The target is a bacterial YgiT-type zinc finger domain-containing protein, and the sequence used here may be a single domain of it.

Target sequence: MICDVCGQGNARIRFLSRSYGKGETLLVIENVPVVSCPDCGESYLTAETLHQIDRIKRERKTLSVERPVEVATFA

The site spans strands (R14, L16 to Y20, V34 and E42 to Y44), a loop from G21 to T25, and a helical face from A47 to R60. The binder is an antibody Fv, examined through a ranked series of mutants, each made from the best design so far, called the baseline.

Starting design: VH: QVQLVQSGAEVKKPGASVKVSCKASGYTFTKYDMEWVRQAPRQGLEWMGEIDPKRGTTRLNQKFKDRVTMTRDTSTSTVYMELSSLRSEDTAVYYCARYDEIGGFAYWGQGTLVTVSS VL: DIVMTQTPLSLSVTPGQPASISCRSSQSLFSENYPDGLYWYLHKPGQPPQLLIYEIIFRTSGVPDRFSGSGSGTDFTLKISRVEAEDVGVYYCMQDNEDSATFGGGTKVEIK

A model of the two together, with the target as the first chain:
């Protein structure tokens, strides 16, 4: 696919998990599609992906599940 | 409904300290980080640091870390920023702002003018 | 620290005409673990700053749709499709990563 940063045609999709918010407002979104270009080394999210993330953030009560997370603080 | 109300303007001499307060209302105080941002006359915005009001831990701009202390009082829903060893270049309007779930600094206090003059 | 460079420093615009503000970061703002932490603020005289755009492209509640953000990597743009008198002020981009937040130097927008 075409890279939006450098214009080369070798970009591909990879998937990662992203953290949004902090502390008690933390939301983890898994399987986020990321465009990665081997030619320029850049990665980015498409506008479509950003809009889907924003929807998940606004509707997190219905689109996400709660699970416990261990938190350690480096002193 | 979210409100951040800051303490009043202050005039200080070089070498003194100033402590600015920011009282929060309209939300669960301990749920959101509080940011401090300043603006000197004819200058841009400058982030100073943030405090997690639940834990009292901070993330500080390295420029200020030796002179700034951020604290909070959960019983009064108030955060404090103290800047020591004041210089004339510390003359600025100091803002508190709340970090938001969507990201960014969405709610701001009215600002506190601190003037440092000899 | 990530340096944010805005251009132009000031912009004088005829009412109803478009405006474009550029923000360049000293390194890519893409993060594998965190959101794209690029924001736009408007600071009007006598008011606290106002968050306009979060996460590169999203308008906050109450911001008119004539404002739009775009960009990726190190290059970001705020566009105002038709400048109005109420849009006067200084516009700042900001990055926020796990270590620190930094603002751009600001772009003053005024009506000519």

Binder residues carry the prefix H: for the heavy chain or L: for the light chain, and target residues have no prefix. Numbering is sequential along each chain and follows no antibody scheme. All structures and binding outcomes are computed, not measured.

## Mutant 1: H:E101Y and L:E32D

With H:E101Y and L:E32D in place, the target is predicted to be engaged about as well as by the baseline, so neither is kept. The tyrosine in CDR-H3 lies against T25 as the glutamate does, and the shorter acid in CDR-L1 still pairs with R14 and touches L16. Elsewhere, a new H:E35 salt bridge to K22 comes with lost light-chain contacts to E42 and L45.

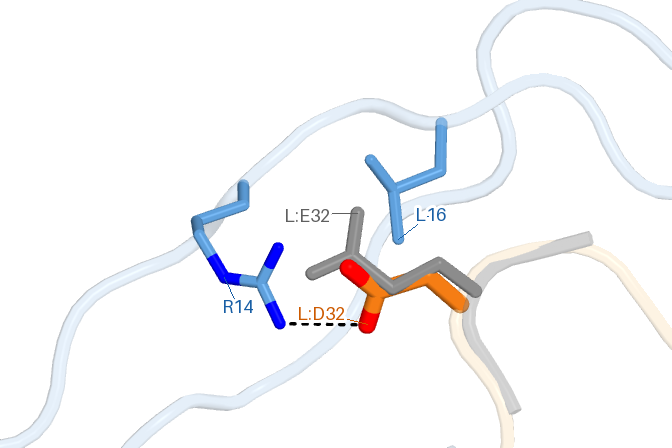
L:E32D beside R14 and L16, with the old side chain gray, the new one orange and target residues blue. Dashes in these pictures mark polar contacts in a single prediction; the text goes by what most predictions agree on, which may be fewer bonds.

## Mutant 2: H:E101Q and L:P35W

H:E101Q with L:P35W is predicted to preserve the baseline's affinity, and the pair is set aside. The glutamine trades T25 for R60. In CDR-L1, the tryptophan keeps proline's contact with Y20 and adds a backbone hydrogen bond to S19. However, L:N33 and L:Y34 lose backbone bonds and L:F30 leaves Y44, so gains and losses may cancel.

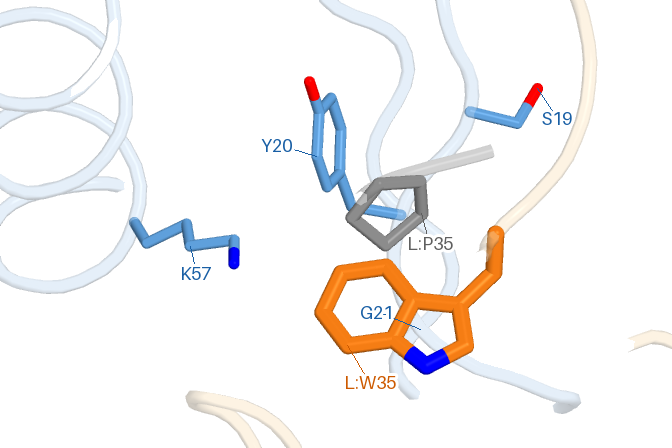
L:P35W near S19, Y20, G21 and K57, with the old binder laid onto the new pose.

## Mutant 3: H:E50W and L:D36G

After H:E50W and L:D36G, the binder is expected to lose affinity, and the baseline stands. The replacements remove two acids that form salt bridges, H:E50 in CDR-H2 with K22 and L:D36 in CDR-L1 with R18. The mutant cannot be placed reliably on the target, so its contacts offer no explanation.

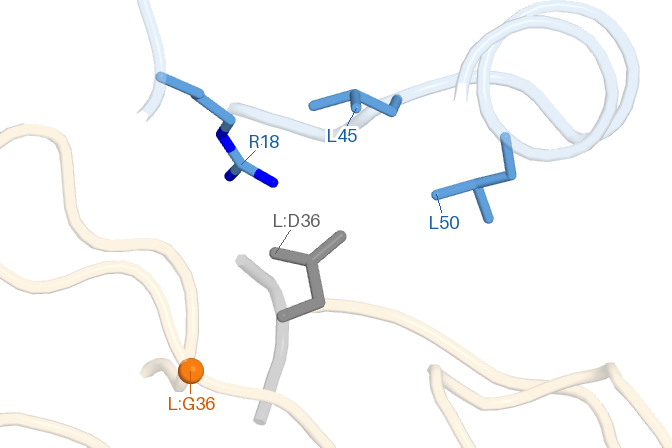
L:D36G near R18, L45 and L50, with the mutant laid onto the earlier design's pose.

## Mutant 4: H:E50T

The H:E50T mutant is modelled to bind about as tightly as the baseline and is not kept. Threonine gives up the K22 salt bridge and finds no consistent partner. That bridge therefore seems dispensable, and its loss alone is unlikely to explain mutant 3.

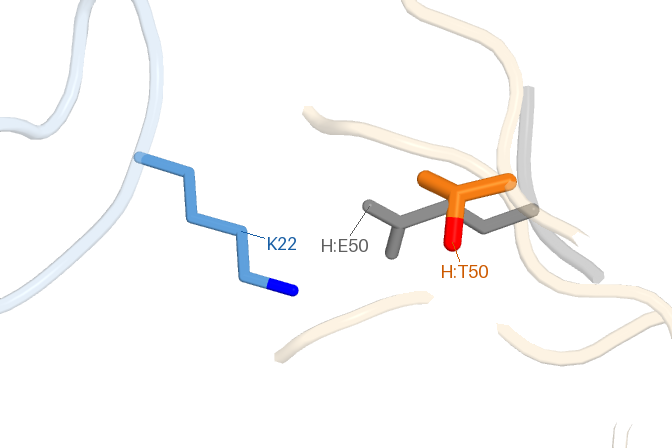
H:E50T beside K22.

## Mutant 5: H:D33Y

The computed interface for H:D33Y is far better than the baseline's, and this mutant becomes the new baseline. The aspartate in CDR-H1 only grazes K22, whereas tyrosine rests against both K22 and G23, and H:E35 gains a salt bridge to K22. Lysine has a long hydrocarbon stem and glycine leaves the backbone exposed, so this loop plausibly suits a broad ring better than a short acid.

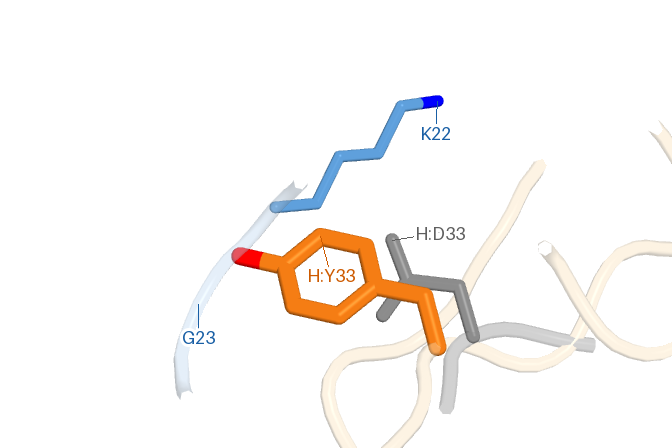
H:D33Y beside K22 and G23.

## Mutant 6: L:I57L

With L:I57L in place, predicted engagement matches the baseline, and isoleucine stays. Both isomers contact L50 on the helix from CDR-L2, which suggests that the position of the side-chain branch matters little here.

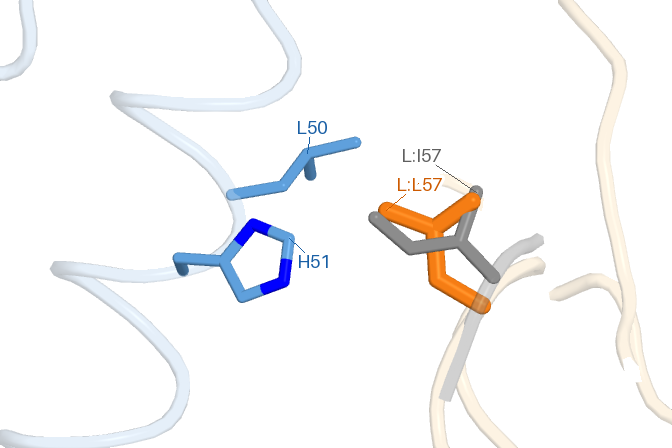
L:I57L beside L50 and H51.

## Mutant 7: H:I102R and L:D36Y

H:I102R with L:D36Y is predicted to reduce affinity compared with the baseline, and both are dropped. The arginine in CDR-H3 keeps the backbone hydrogen bond to K57 and lies against K57 and R58, but brings its positive charge close to that of R58. The tyrosine replaces the R18 salt bridge with glancing contacts to R18 and S43 to L45. Repulsion is a plausible cause, though the pair does not separate the two effects.

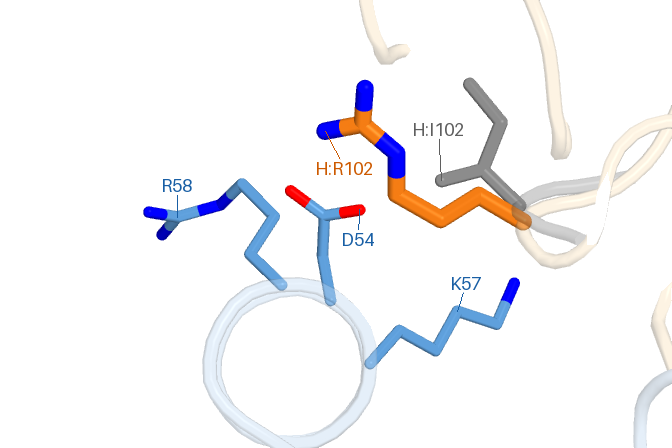
H:I102R near D54, K57 and R58.

## Mutant 8: L:E55R

After L:E55R, the binder shows a large predicted loss in affinity, so the baseline stands. The glutamate in CDR-L2 touches L50 and forms a salt bridge with K57. Arginine pairs with D54 instead but sits near the positive K57. H:I102 also loses its bond to K57, and L:E32 loses R14 and L16, suggesting that the charge reversal disturbs the wider interface.

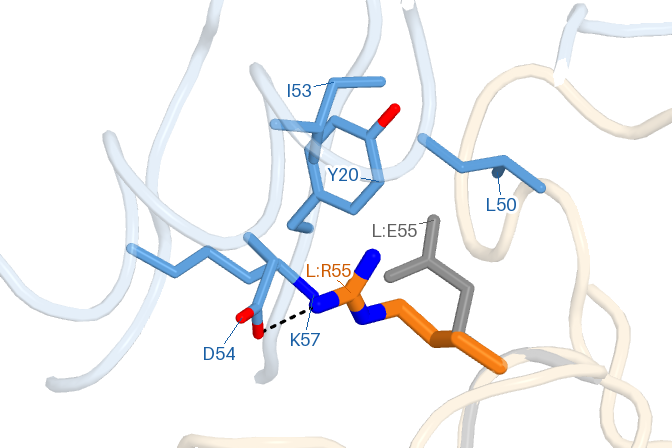
L:E55R among Y20, L50, I53, D54 and K57.

## Mutant 9: H:Y33D and L:D96W

The mutant carrying H:Y33D and L:D96W is modelled to bind less tightly than the baseline and is discarded. The restored aspartate pairs with K22 but lacks tyrosine's contact with G23. In CDR-L3, tryptophan gives up another K22 salt bridge without finding a stable contact, and H:E35 and H:Y99 also leave K22. New hydrogen bonds to T25 and R58 apparently do not compensate. The result agrees with mutant 5, although the share due to L:D96W is unknown.

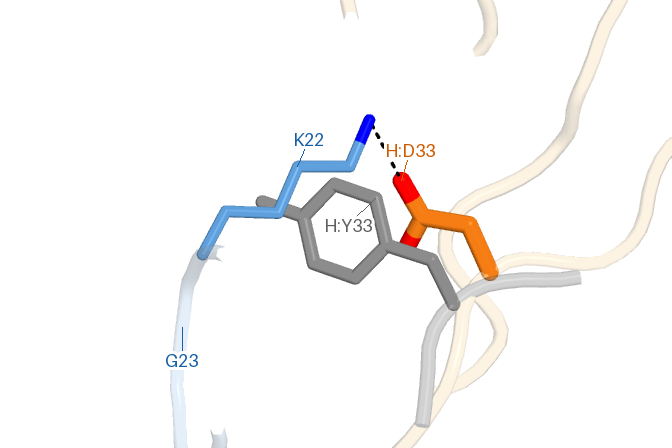
H:Y33D beside K22 and G23.

## Mutant 10: L:P35V

The computed interface for L:P35V is worse than the baseline's, so the replacement is dropped. Proline rests on Y20, while valine contacts R18 instead. Valine branches next to the backbone and may fit poorly where CDR-L1 runs close to the target strand.

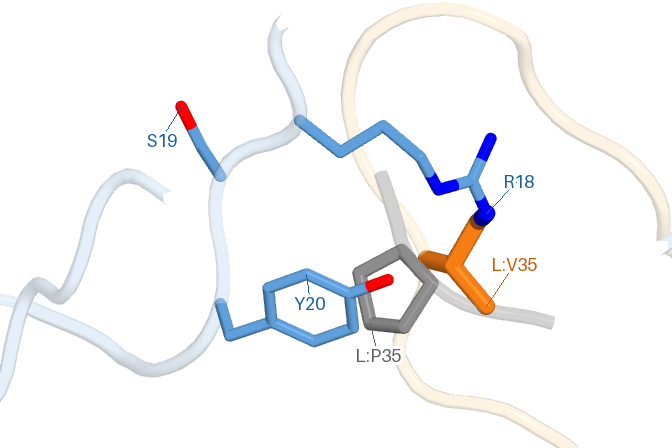
L:P35V beside R18, S19 and Y20.

## Mutant 11: L:D36G

With L:D36G in place, the target is predicted to be held about as well as by the baseline, which is retained. Glycine loses the R18 salt bridge and makes no lasting contact, so that bridge appears to add little. This points toward the bulky H:E50W, or the combination, as the problem in mutant 3, though the baseline differs.

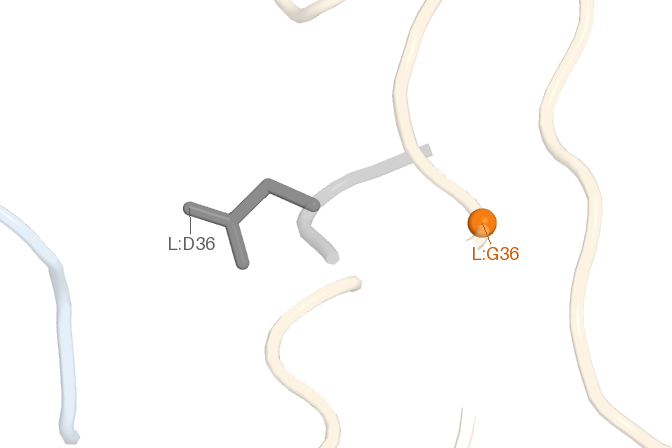
L:D36G with the old binder laid onto the new pose and no target residue close enough to draw.

## Mutant 12: H:Y32L and L:F30L

H:Y32L with L:F30L is predicted to weaken binding relative to the baseline, and neither is kept. H:L32 in CDR-H1 still touches T25. L:L30 in CDR-L1 keeps S43 and Y44 but exchanges V34 for L45, and L:P35 loses Y20. Phenylalanine may span these strands better than leucine, but either lost ring could be responsible.

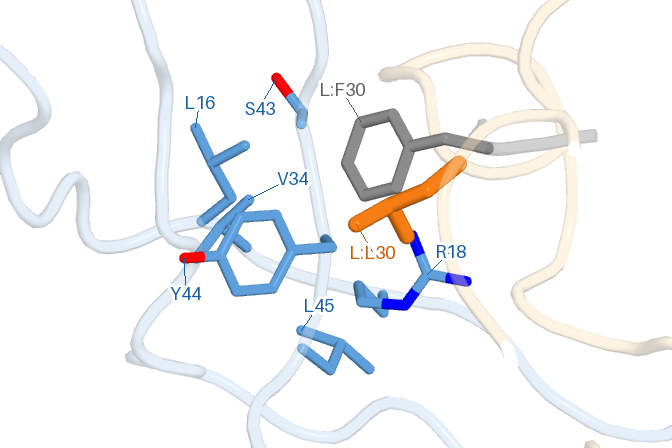
L:F30L near V34, S43, Y44 and L45.

## Mutant 13: L:P35G

After L:P35G, the binder is expected to gain affinity over the baseline, and the replacement is carried forward. The contact with Y20 gives way to a backbone-to-backbone hydrogen bond with S19. Unlike proline, glycine has a backbone NH, but so do valine and tryptophan, and tryptophan also bonds to S19 in mutant 2 without a net gain. Glycine's small size and flexibility may let the bond form without disturbing its neighbours.

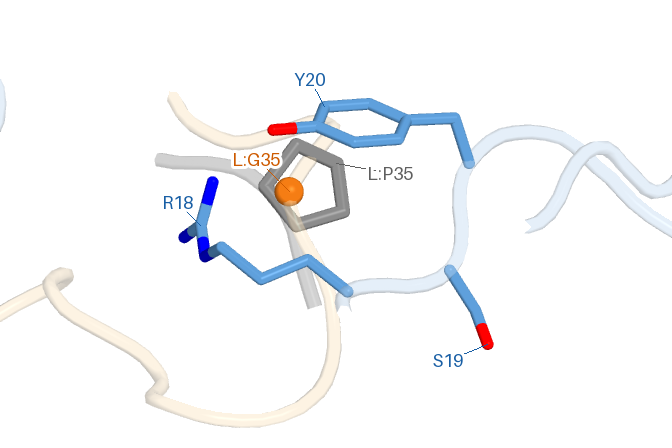
L:P35G beside R18, S19 and Y20.

## Mutant 14: L:D36F

The L:D36F mutant is modelled to bind about as tightly as the baseline, so aspartate stays. In this baseline, L:D36 touches Y20, hydrogen-bonds to the G21 backbone and pairs with K57. Phenylalanine keeps none of these, and H:I102 loses its bond to K57. The contacts do not explain why this costs so little, but the tolerance echoes mutant 11.

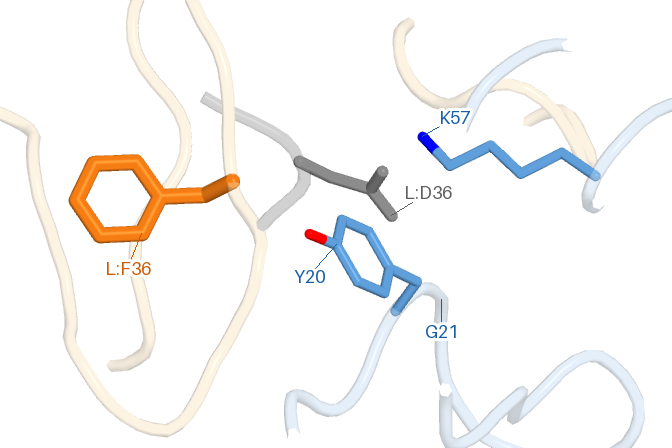
L:D36F near Y20, G21 and K57.

## Mutant 15: L:E32D and L:F58I

The computed interface for L:E32D with L:F58I is better than the baseline's, and both are kept. The shorter acid preserves the R14 salt bridge and the L16 contact. In CDR-L2, isoleucine keeps H51 and D54 but leaves L50, while neighbouring L:I57 gains A47. A smaller side chain may let this loop settle against the helix, but neither replacement is tested alone, so the gain belongs to the pair.

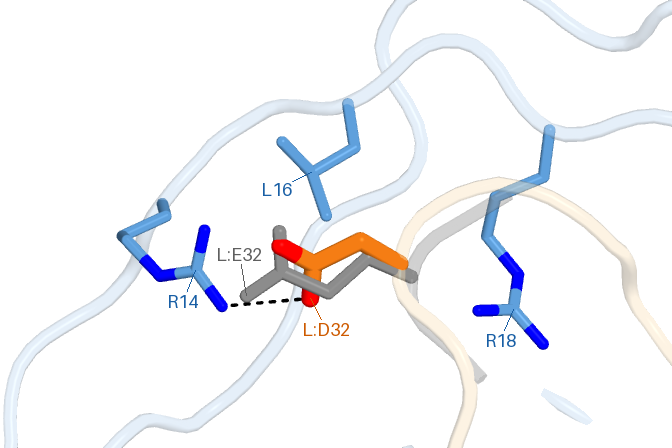
L:E32D beside R14, L16 and R18.

## The final design

Mutant 15 is the best overall. It carries H:D33Y, L:E32D, L:P35G and L:F58I, has a confidently modelled interface, and is predicted to bind far better than the starting design.

Final design: VH: QVQLVQSGAEVKKPGASVKVSCKASGYTFTKYYMEWVRQAPRQGLEWMGEIDPKRGTTRLNQKFKDRVTMTRDTSTSTVYMELSSLRSEDTAVYYCARYDEIGGFAYWGQGTLVTVSS VL: DIVMTQTPLSLSVTPGQPASISCRSSQSLFSDNYGDGLYWYLHKPGQPPQLLIYEIIIRTSGVPDRFSGSGSGTDFTLKISRVEAEDVGVYYCMQDNEDSATFGGGTKVEIK

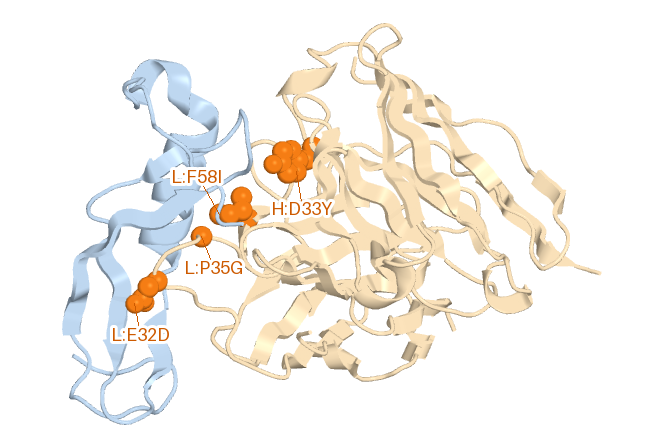
The whole final complex, with the target pale blue, the binder pale orange and side chains that differ from the start as orange spheres.

## What the target wants

At the target loop, the predictions favor tyrosine at H:33 against K22 and G23, the one large gain from a single replacement. H:Y99 and the acids H:E35, H:E50 and L:D96 complete the surroundings of K22, although H:E50 can give way to threonine.

Along the strands, they favor glycine at L:35 for backbone pairing with S19. The best design also keeps an acid at L:32 facing R14, and aromatic rings at L:30 over V34, S43 and Y44 and at H:32 beside T25. On the helix, they favor glutamate at L:55 opposite K57, with aliphatic side chains at L:57 and L:58 near L50 and H51. L:36 tolerates both glycine and phenylalanine, a reminder that a modelled salt bridge need not contribute much.

The clearest things to avoid are arginine at L:55 and valine at L:35. Evidence from paired replacements also argues, less firmly, against arginine at H:102 beside R58, tryptophan at H:50 or L:96, and exchanging both the H:32 and L:30 rings for leucine.